# Interface edits in an antibody Fv against a LuxR family regulatory protein

The target is a LuxR family regulatory protein from the Terrabacteria group.

Target sequence: MQEAIRRSKNIKHVAEYEKKLLEVQMLIERVTGDREVQVLNWMLDGDSHRWIGQHMALSATSIKRIKDNIVKQMIA

Starting Fv, with heavy (H:) and light (L:) chains each numbered sequentially: VH: QVQLVQSGAEVKKPGASVKVSCKASGYNFIYYYIHWVRQAPGQGLEWMGRILPRVGATKYAPRLQDRVTMTRDTSTSTVYMELSSLRSEDTAVYYCARNEIPYPSYWGQGTTVTVSS VL: DVVMTQSPLSLPVTLGQPASISCKSSQSLLYLDIFIDLNWFQQRPGQSPRRLIYEASNRDSGVPDRFSGSGSGTDFTLKISRVEAEDVGVYYCMQNLQAPETFGQGTRLEIK

Modelled complex:
């Protein structure tokens, strides 16, 4: 009885995780544009803003504009 | 070093389909769009579409949207472009390209598709 | 669609002389108020295209400094300060502001 209840809770956590992962994938699919896609991919891999700016040859201000546009695309 | 290597030349009849492959190496395949561009003999460049390999999202030129399909296989780092209902006007060299800035542009060697009437 | 119009379409140039190619877009190529989505490509005879210039004025790595790009809004220019034999080919402007991405008709540069 206790083991069956614990397994049931684990199945629910896996299902909730999979639902959140699908939701994130759907948001990523809304992002378009060469710069936006590049910035998003590096952010998903945990890269710093400084590292991203160096690799794209862009200022922090330019990176922020791209990030703001990514957010706009995701919530549209 | 970044490379894009395409499949070989194809000869097709009108009404058939063609599927051209583009194998990428030397970079993180899922990060960057791959574009497809074609060039009819003696003509300029025509953008056909692009694919983002991370999620498979595509955007196609409206003139070709009903006939073109782009897919990818992340396990082989390969993108595919399929063009259906071929006509003689589809005779061209087909290129895949990675044109992300500030990196150099990288183009495949081109794949000649000949549609004989 | 954004229409890209190049002039001239044929450009015979004496070796060592300057060359200039115009490209006009049917709408502004400014993106997010700070980017210019205009590129220049070169295609040498029998070869795949290669990008020379991105964002109107930035040379790609390995592109000689005799190539320069300028312009903003809808009017753009590619200049070659001193044409060399290896510059023979077709030059295309291209916009990547919106899909479908579009090229100019091409300018064929020849040594005369």
């Amino acid at each position: 009885m206790q083991e069956a209840i614990r397994r049931s809770k684990n199945i629910k956590h896996v299902a909730e995780y999979e639902k959140k992962l699908l939701e994130v994938q759907m948001l990523i699919e809304r992002v378009t544009g060469d710069r936006e896609v590049q910035v998003l991919n590096w952010m998903l891999d945990g890269d710093s803003h400084r590292w991203i700016g160096q690799h794209m040859a862009l200022s922090a201000t330019s990176i922020k504009r791209i990030k703001d546009n990514i957010v706009k695309q995701m919530i549209a | 070093q970044v490379q894009l290597v395409q499949s070989g030349a194809e000869v097709k009849k009108p009404g058939a389909s063609v599927k051209v492959s583009c194998k990428a190496s030397g970079y993180n395949f899922i990060y960057y769009y791959i574009h497809w561009v074609r060039q009819a003999p003696g003509q300029g460049l025509e953008w056909m579409g692009r694919i983002l390999p991370r999620v498979g999202a595509t955007k196609y030129a409206p003139r070709l949207q009903d006939r073109v399909t782009m897919t990818r296989d992340t396990s082989t780092s390969t993108v595919y472009m399929e063009l259906s209902s071929l006509r003689s006007e589809d005779t061209a060299v087909y290129y895949c390209a990675r044109n992300e800035i500030p990196y150099p542009s990288y183009w495949g060697q081109g794949t000649t598709v000949t549609v004989s009437s | 669609d954004v229409v890209m119009t190049q002039s001239p379409l044929s450009l015979p140039v004496t070796l060592g002389q300057p060359a200039s190619i115009s490209c006009k877009s049917s709408q502004s190529l400014l993106y997010l108020d700070i980017f210019i989505d205009l590129n220049w490509f070169q295609q040498r005879p029998g070869q795949s295209p290669r990008r020379l210039i991105y964002e109107a004025s930035n040379r790609d790595s390995g592109v000689p400094d005799r190539f320069s790009g300028s312009g903003s809004g809808t009017d753009f220019t590619l200049k070659i300060s001193r044409v060399e034999a290896e510059d023979v080919g077709v030059y295309y402007c291209m916009q990547n502001l919106q899909a479908p991405e579009t090229f100019g008709q091409g300018t064929r540069l020849e040594i005369k």

All structures and binding outcomes described here are computed predictions, with no experimental measurement behind them.

## 1. H:Y32, H:L52 and L:I34

The first variant combines Y to M at position H:32, L to S at position H:52 and I to Y at position L:34. H:Y32 rests against target Q38, H:L52 against V37, and L:I34 against S62 and R65 (target residues carry no prefix). With these edits, the modelled complex seems about as tightly bound, so the starting design remains the reference, the best design so far.

H:M32 only grazes N41, H:S52 has no steady partner, and L:Y34 retains contact with R65. H:I30 gains a backbone hydrogen bond to N41 while L:L32 loses one to R65, so gains and losses may cancel.

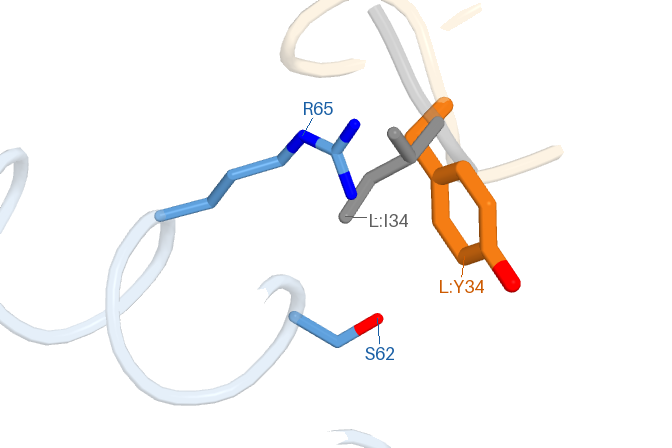
I to Y at position L:34, with the old side chain gray, the new one orange, and target S62 and R65 blue. Throughout, dashed lines are the polar contacts of just the one model drawn; the discussion ignores those that don't recur across predictions.

## 2. H:Y31

The edit is Y to K at position H:31, where tyrosine lies against N41, W42 and D45 and hydrogen-bonds to N41 and D45. The lysine form is predicted to perform worse than the reference.

No reliable binding geometry emerges. Losing the ring's packing may cost more than a positive charge near D45 returns.

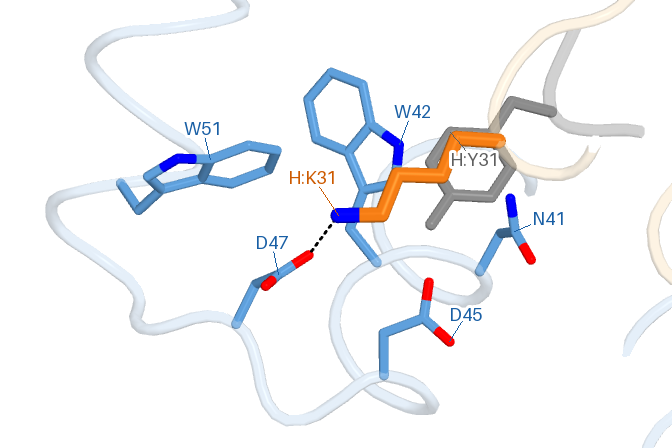
Y to K at position H:31, with target N41, W42, D45, D47 and W51.

## 3. H:R50, H:I101 and L:F35

This variant introduces R to Y at position H:50, I to K at position H:101 and F to E at position L:35. H:R50 hydrogen-bonds to T32, the H:I101 backbone bonds to Q38, and L:F35 nestles among R35, L58, S62 and I66. Once edited, the Fv is expected to become a far weaker binder.

Its placement is uncertain. A carboxylate beside nonpolar L58 and I66 is a plausible liability, although no edit is isolated.

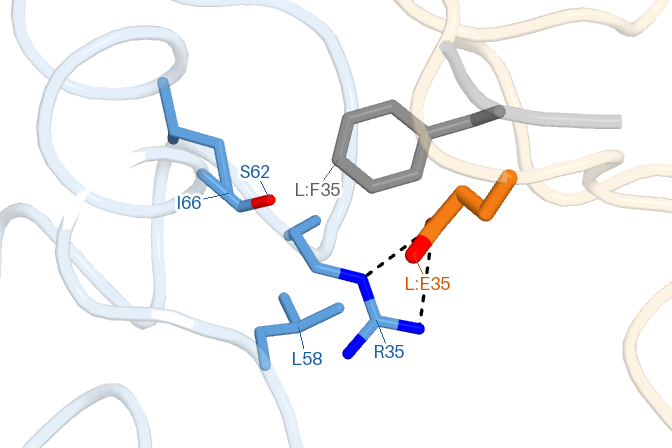
F to E at position L:35, with target R35, L58, S62 and I66.

## 4. H:L52, H:I101 and L:D37

The edits are L to N at position H:52, I to L at position H:101 and D to G at position L:37. The original residues supply, respectively, packing against V37, a backbone hydrogen bond to Q38 and a salt bridge with R35. The predicted association deteriorates sharply.

The new contacts cannot be assigned. Glycine cannot form the salt bridge, but the other edits may also contribute.

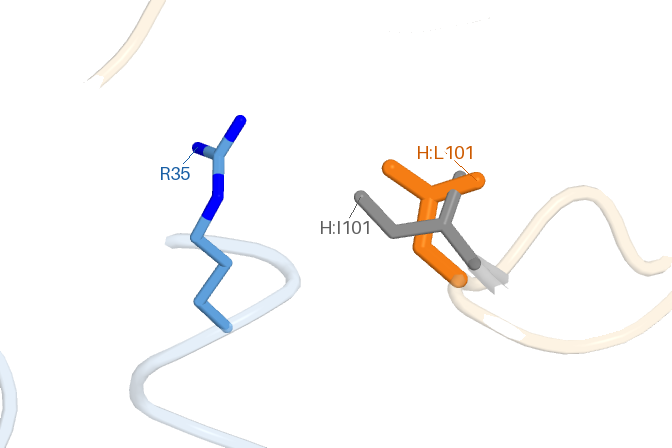
I to L at position H:101, laid onto the reference pose, with target R35.

## 5. H:Y32, H:Y103 and L:L32

Here Y to I at position H:32 accompanies Y to E at position H:103 and L to N at position L:32. H:Y32 touches Q38, H:Y103 hydrogen-bonds to the H55 backbone, and L:L32 contacts N69 while its backbone bonds to R65. The prediction is greatly reduced binding.

No dependable pose is found. Two aromatic rings and a leucine disappear together, leaving the cause unresolved.

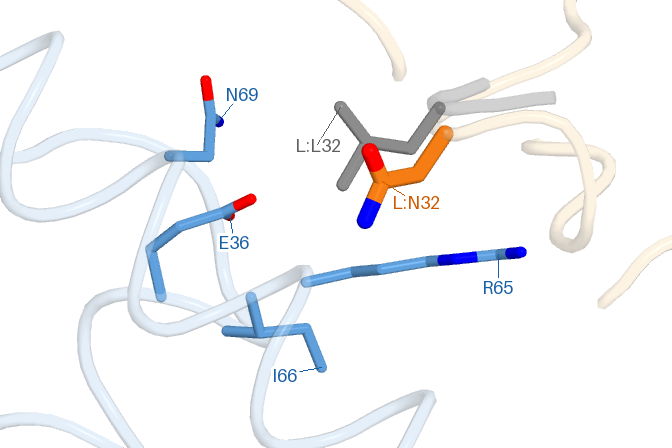
L to N at position L:32, with target E36, R65, I66 and N69.

## 6. H:R54, H:P102 and L:D33

This variant carries R to S at position H:54, P to I at position H:102 and D to V at position L:33. H:R54 contacts N41 and L44 and pairs with D45, H:P102 meets M56 and A57, and L:D33 pairs with R65. The modelled complex seems much more loosely bound.

Its geometry is uncertain. Removing the salt bridges could be responsible, as could replacing a proline that may shape CDR-H3.

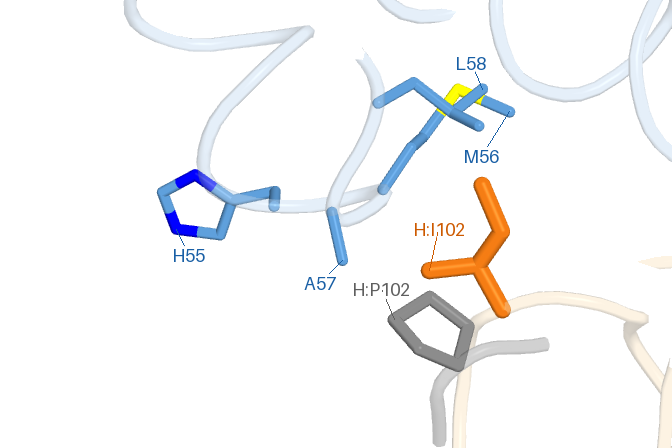
P to I at position H:102, laid onto the reference pose, with target H55, M56, A57 and L58.

## 7. L:L32

L to N at position L:32 now appears alone, replacing the leucine that touches N69 and bonds through its backbone to R65. This form is predicted to perform far worse than the reference.

Although it cannot be placed reliably, it shows that this edit could suffice to explain variant 5. Asparagine is similar in size but polar, suggesting that the site favors nonpolar packing.

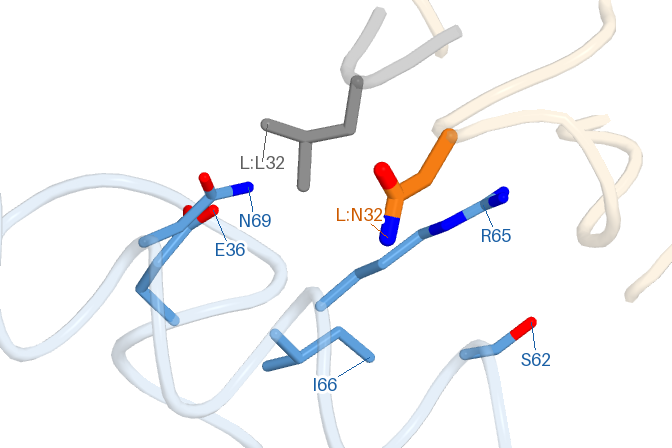
L to N at position L:32, with target E36, S62, R65, I66 and N69.

## 8. L:D37

The edit is D to W at position L:37, where aspartate forms a salt bridge with R35. Once tryptophan is introduced, the Fv becomes a much weaker binder in the prediction.

No trustworthy pose results. Lost charge pairing is a likely cause, perhaps compounded by bulk, and would also fit the glycine in variant 4.

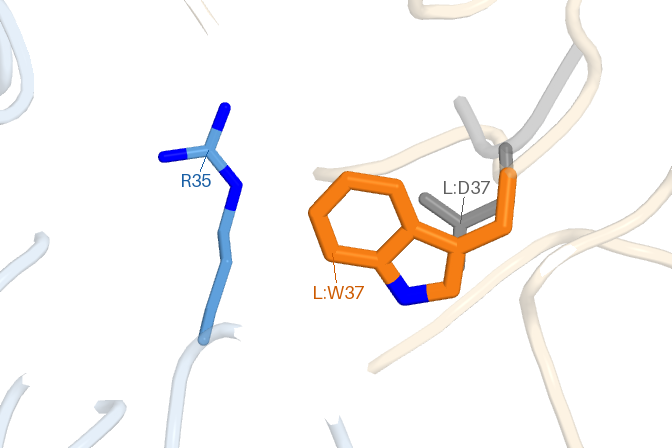
D to W at position L:37, with target R35.

## 9. H:Y31, L:L32 and L:F35

Y to K at position H:31 joins L to Y at position L:32 and F to W at position L:35. H:Y31 contacts N41, W42 and D45, while the light-chain pair covers R35, L58, S62, R65, I66 and N69. The computed association seems to deteriorate.

The contacts are unresolved. Since the lysine edit is unfavorable alone, this result says little about the aromatic replacements.

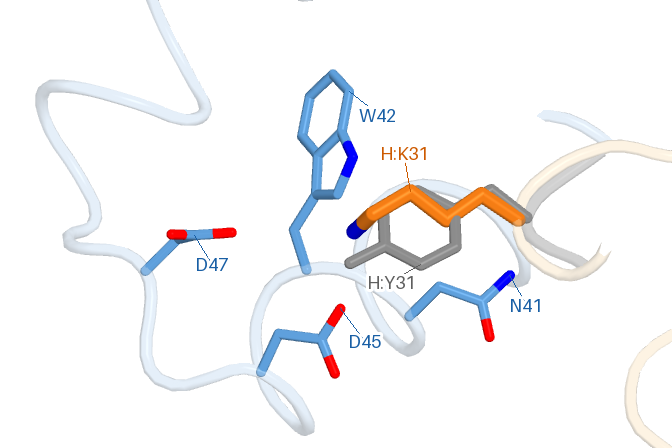
Y to K at position H:31, laid onto the reference pose, with target N41, W42, D45 and D47.

## 10. H:R54, H:V55 and L:I34

The edits are R to S at position H:54, V to N at position H:55 and I to Y at position L:34. H:R54 engages N41, L44 and D45, H:V55 touches E29, and L:I34 meets S62 and R65. The prediction is a large reduction in binding.

The Fv has no convincing placement. The serine edit shared with variant 6 points to the D45 salt bridge, but neither variant isolates it.

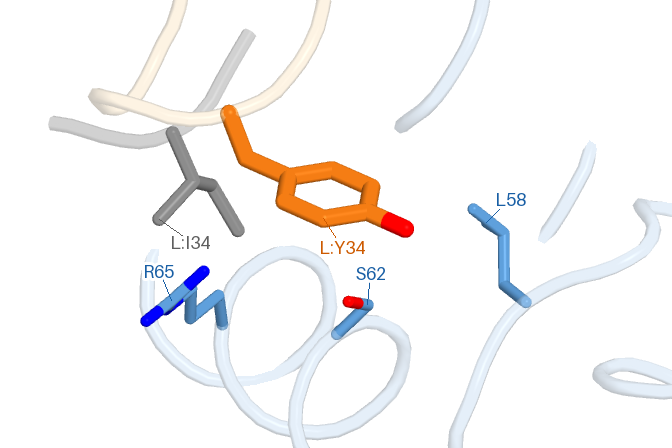
I to Y at position L:34, with target L58, S62 and R65.

## 11. H:E100

E to V at position H:100 replaces a CDR-H3 glutamate lying close to D34. With valine, the modelled complex seems more tightly bound, and this variant becomes the reference.

H:V100 only brushes Q38, so the gain probably comes from relieving repulsion between two carboxylates.

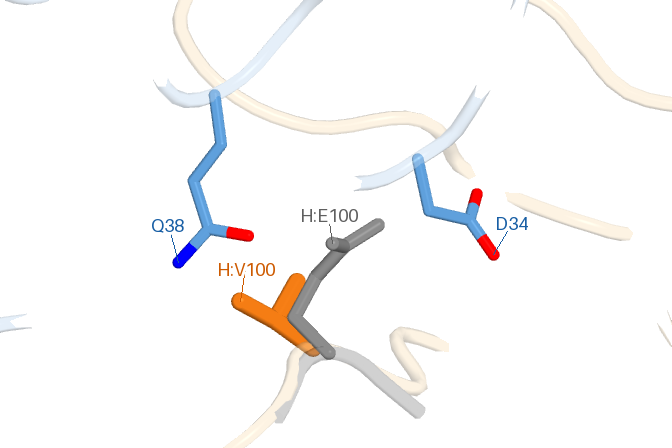
E to V at position H:100, with target D34 and Q38.

## 12. H:Y33

The edit is Y to I at position H:33. In the reference, tyrosine lies against G33, D34 and V37 and hydrogen-bonds to the G33 backbone. The isoleucine form is predicted to perform better and is carried forward.

H:I33 contacts V37 and Q38, bonding to Q38 through its backbone. Hydrogen bonds also appear from H:H35 to D34 and from the H:I30 and H:Y31 backbones to N41 and W42, respectively, although H:Y31 and H:Y32 lose some packing. The smaller side chain may let CDR-H1 settle closer to the helix.

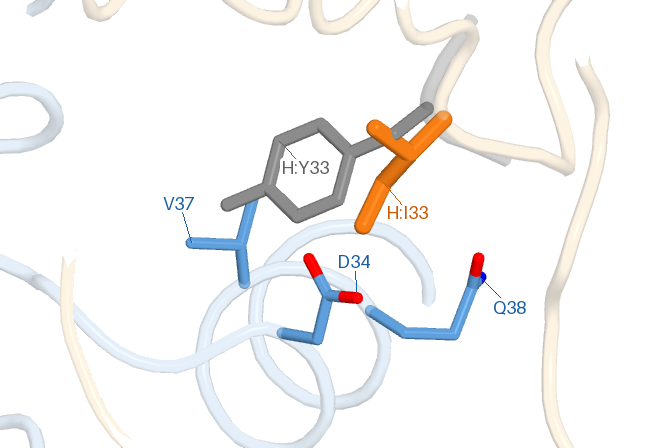
Y to I at position H:33, with the old binder laid onto the new pose beside target D34, V37 and Q38.

## 13. H:R54

R to K at position H:54 replaces an arginine that hydrogen-bonds to N41, lies against L44 and pairs with D45. With lysine, the Fv is expected to bind neither more tightly nor more weakly, and the reference stands.

H:K54 loses the N41 bonds but preserves the packing and salt bridge, suggesting that charge and reach matter most here.

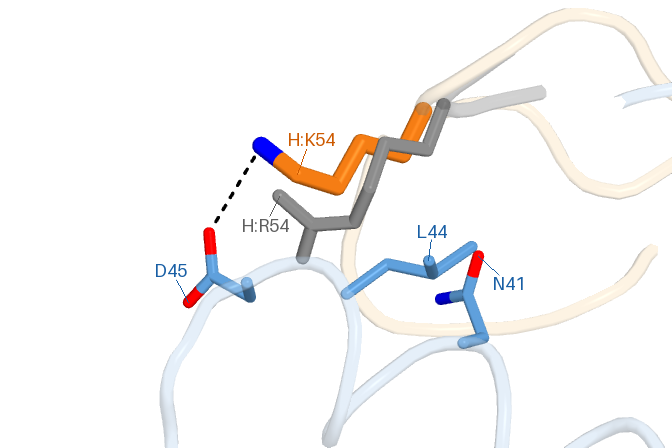
R to K at position H:54, with target N41, L44 and D45.

## 14. H:Y31, H:R54 and L:Y31

This variant combines Y to S at position H:31, R to K at position H:54 and Y to E at position L:31. H:Y31 now touches W51 and bonds through its backbone to Q38, N41 and W42, while H:R54 engages N41, L44 and D45. L:Y31 lies against R35 and E36 and hydrogen-bonds to E36 and N69. The predicted association improves, and all three edits enter the reference.

H:S31 keeps the backbone bonds and adds a hydrogen bond to D45, with which H:K54 still pairs. L:E31 retains the N69 bond and gains a salt bridge with R35, despite lying near acidic E36. Because the lysine edit is neutral alone, the gain plausibly involves one or both of the others.

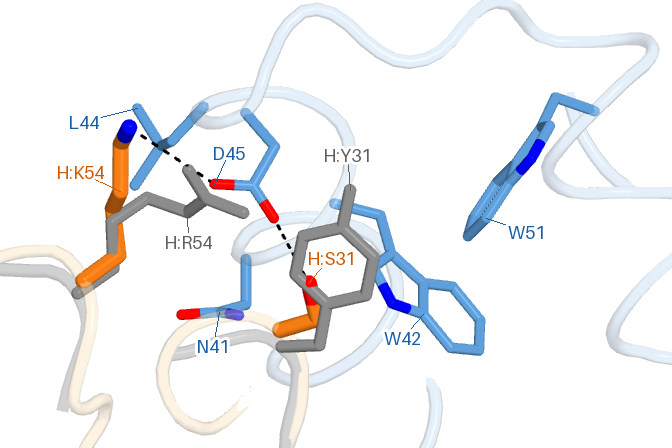
Y to S at position H:31 and R to K at position H:54, with target N41, W42, L44, D45 and W51.

## 15. L:D37

D to W at position L:37 recurs on the updated reference, where aspartate still pairs with R35. The prediction is greatly reduced binding, and the edit is discarded.

L:W37 lies against G33, D34 and R35, but both its position and L:E31 lose their salt bridges with R35, and L:L32 loses packing against I66 and N69. The added surface apparently cannot compensate.

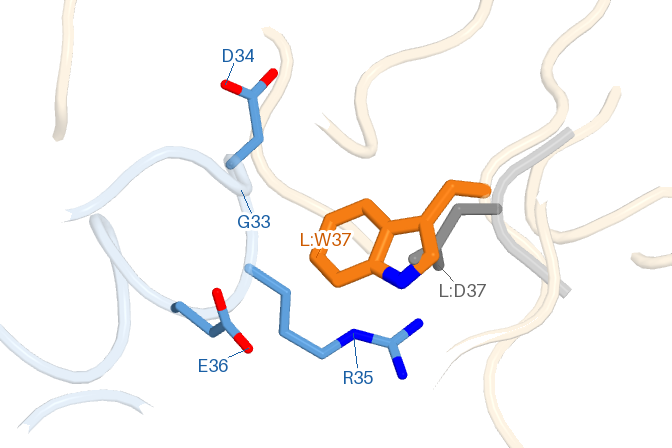
D to W at position L:37, with target G33, D34, R35 and E36.

## 16. L:L32

L to R at position L:32 replaces a leucine that rests against R65, I66 and N69 and makes a backbone hydrogen bond to R65. With arginine, the modelled complex seems far more loosely bound, so the reference is retained.

L:R32 pairs with E36 and still touches N69, but no longer engages R65 or I66. Hydrogen bonds from H:H35 to D34 and L:E31 to N69 also disappear. As with asparagine, a polar replacement seems to disrupt leucine's fit.

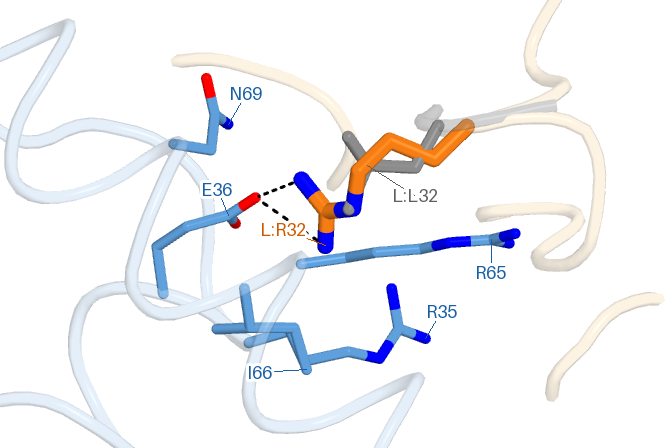
L to R at position L:32, with target R35, E36, R65, I66 and N69.

## What the target favors

The best design is variant 14, carrying H:S31, H:I33, H:K54, H:V100 and L:E31. It is predicted to bind far better than the starting Fv, with moderate confidence in its interface.

Final sequence: VH: QVQLVQSGAEVKKPGASVKVSCKASGYNFISYIIHWVRQAPGQGLEWMGRILPKVGATKYAPRLQDRVTMTRDTSTSTVYMELSSLRSEDTAVYYCARNVIPYPSYWGQGTTVTVSS VL: DVVMTQSPLSLPVTLGQPASISCKSSQSLLELDIFIDLNWFQQRPGQSPRRLIYEASNRDSGVPDRFSGSGSGTDFTLKISRVEAEDVGVYYCMQNLQAPETFGQGTRLEIK

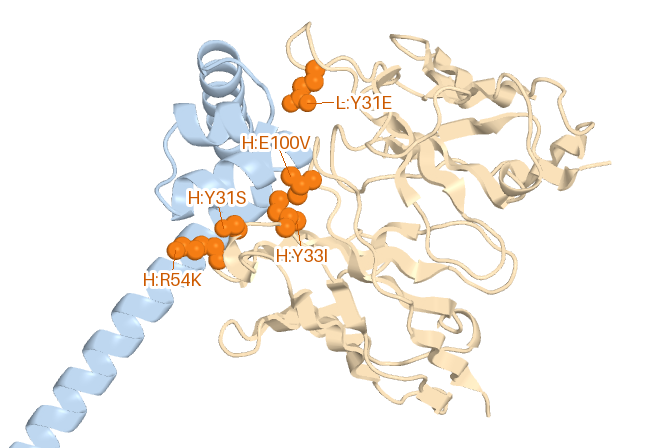
The final complex, with the target pale blue, the binder pale orange and side chains that differ from the start as orange spheres.

Along the target helix from V37 to D45, the predictions favor CDR-H1 backbone hydrogen bonds, a branched nonpolar residue at H:33, and a long positive side chain at H:54 to reach D45. Serine suits H:31 in the combination tested, whereas lysine is unfavorable.

The adjacent target residues D34 and R35 call for different partners. Near D34, the predictions prefer valine to an acid at H:100. Around R35, they favor the acidic group of L:E31, L:D37 and L:E55, with the strongest evidence for L:D37.

Against L58, R65, I66 and N69, the predictions favor keeping nonpolar L:L32 and, less certainly, L:F35. They argue against polar replacements at L:32, even one that gains a salt bridge, and against exchanging the charge at L:37 for aromatic bulk.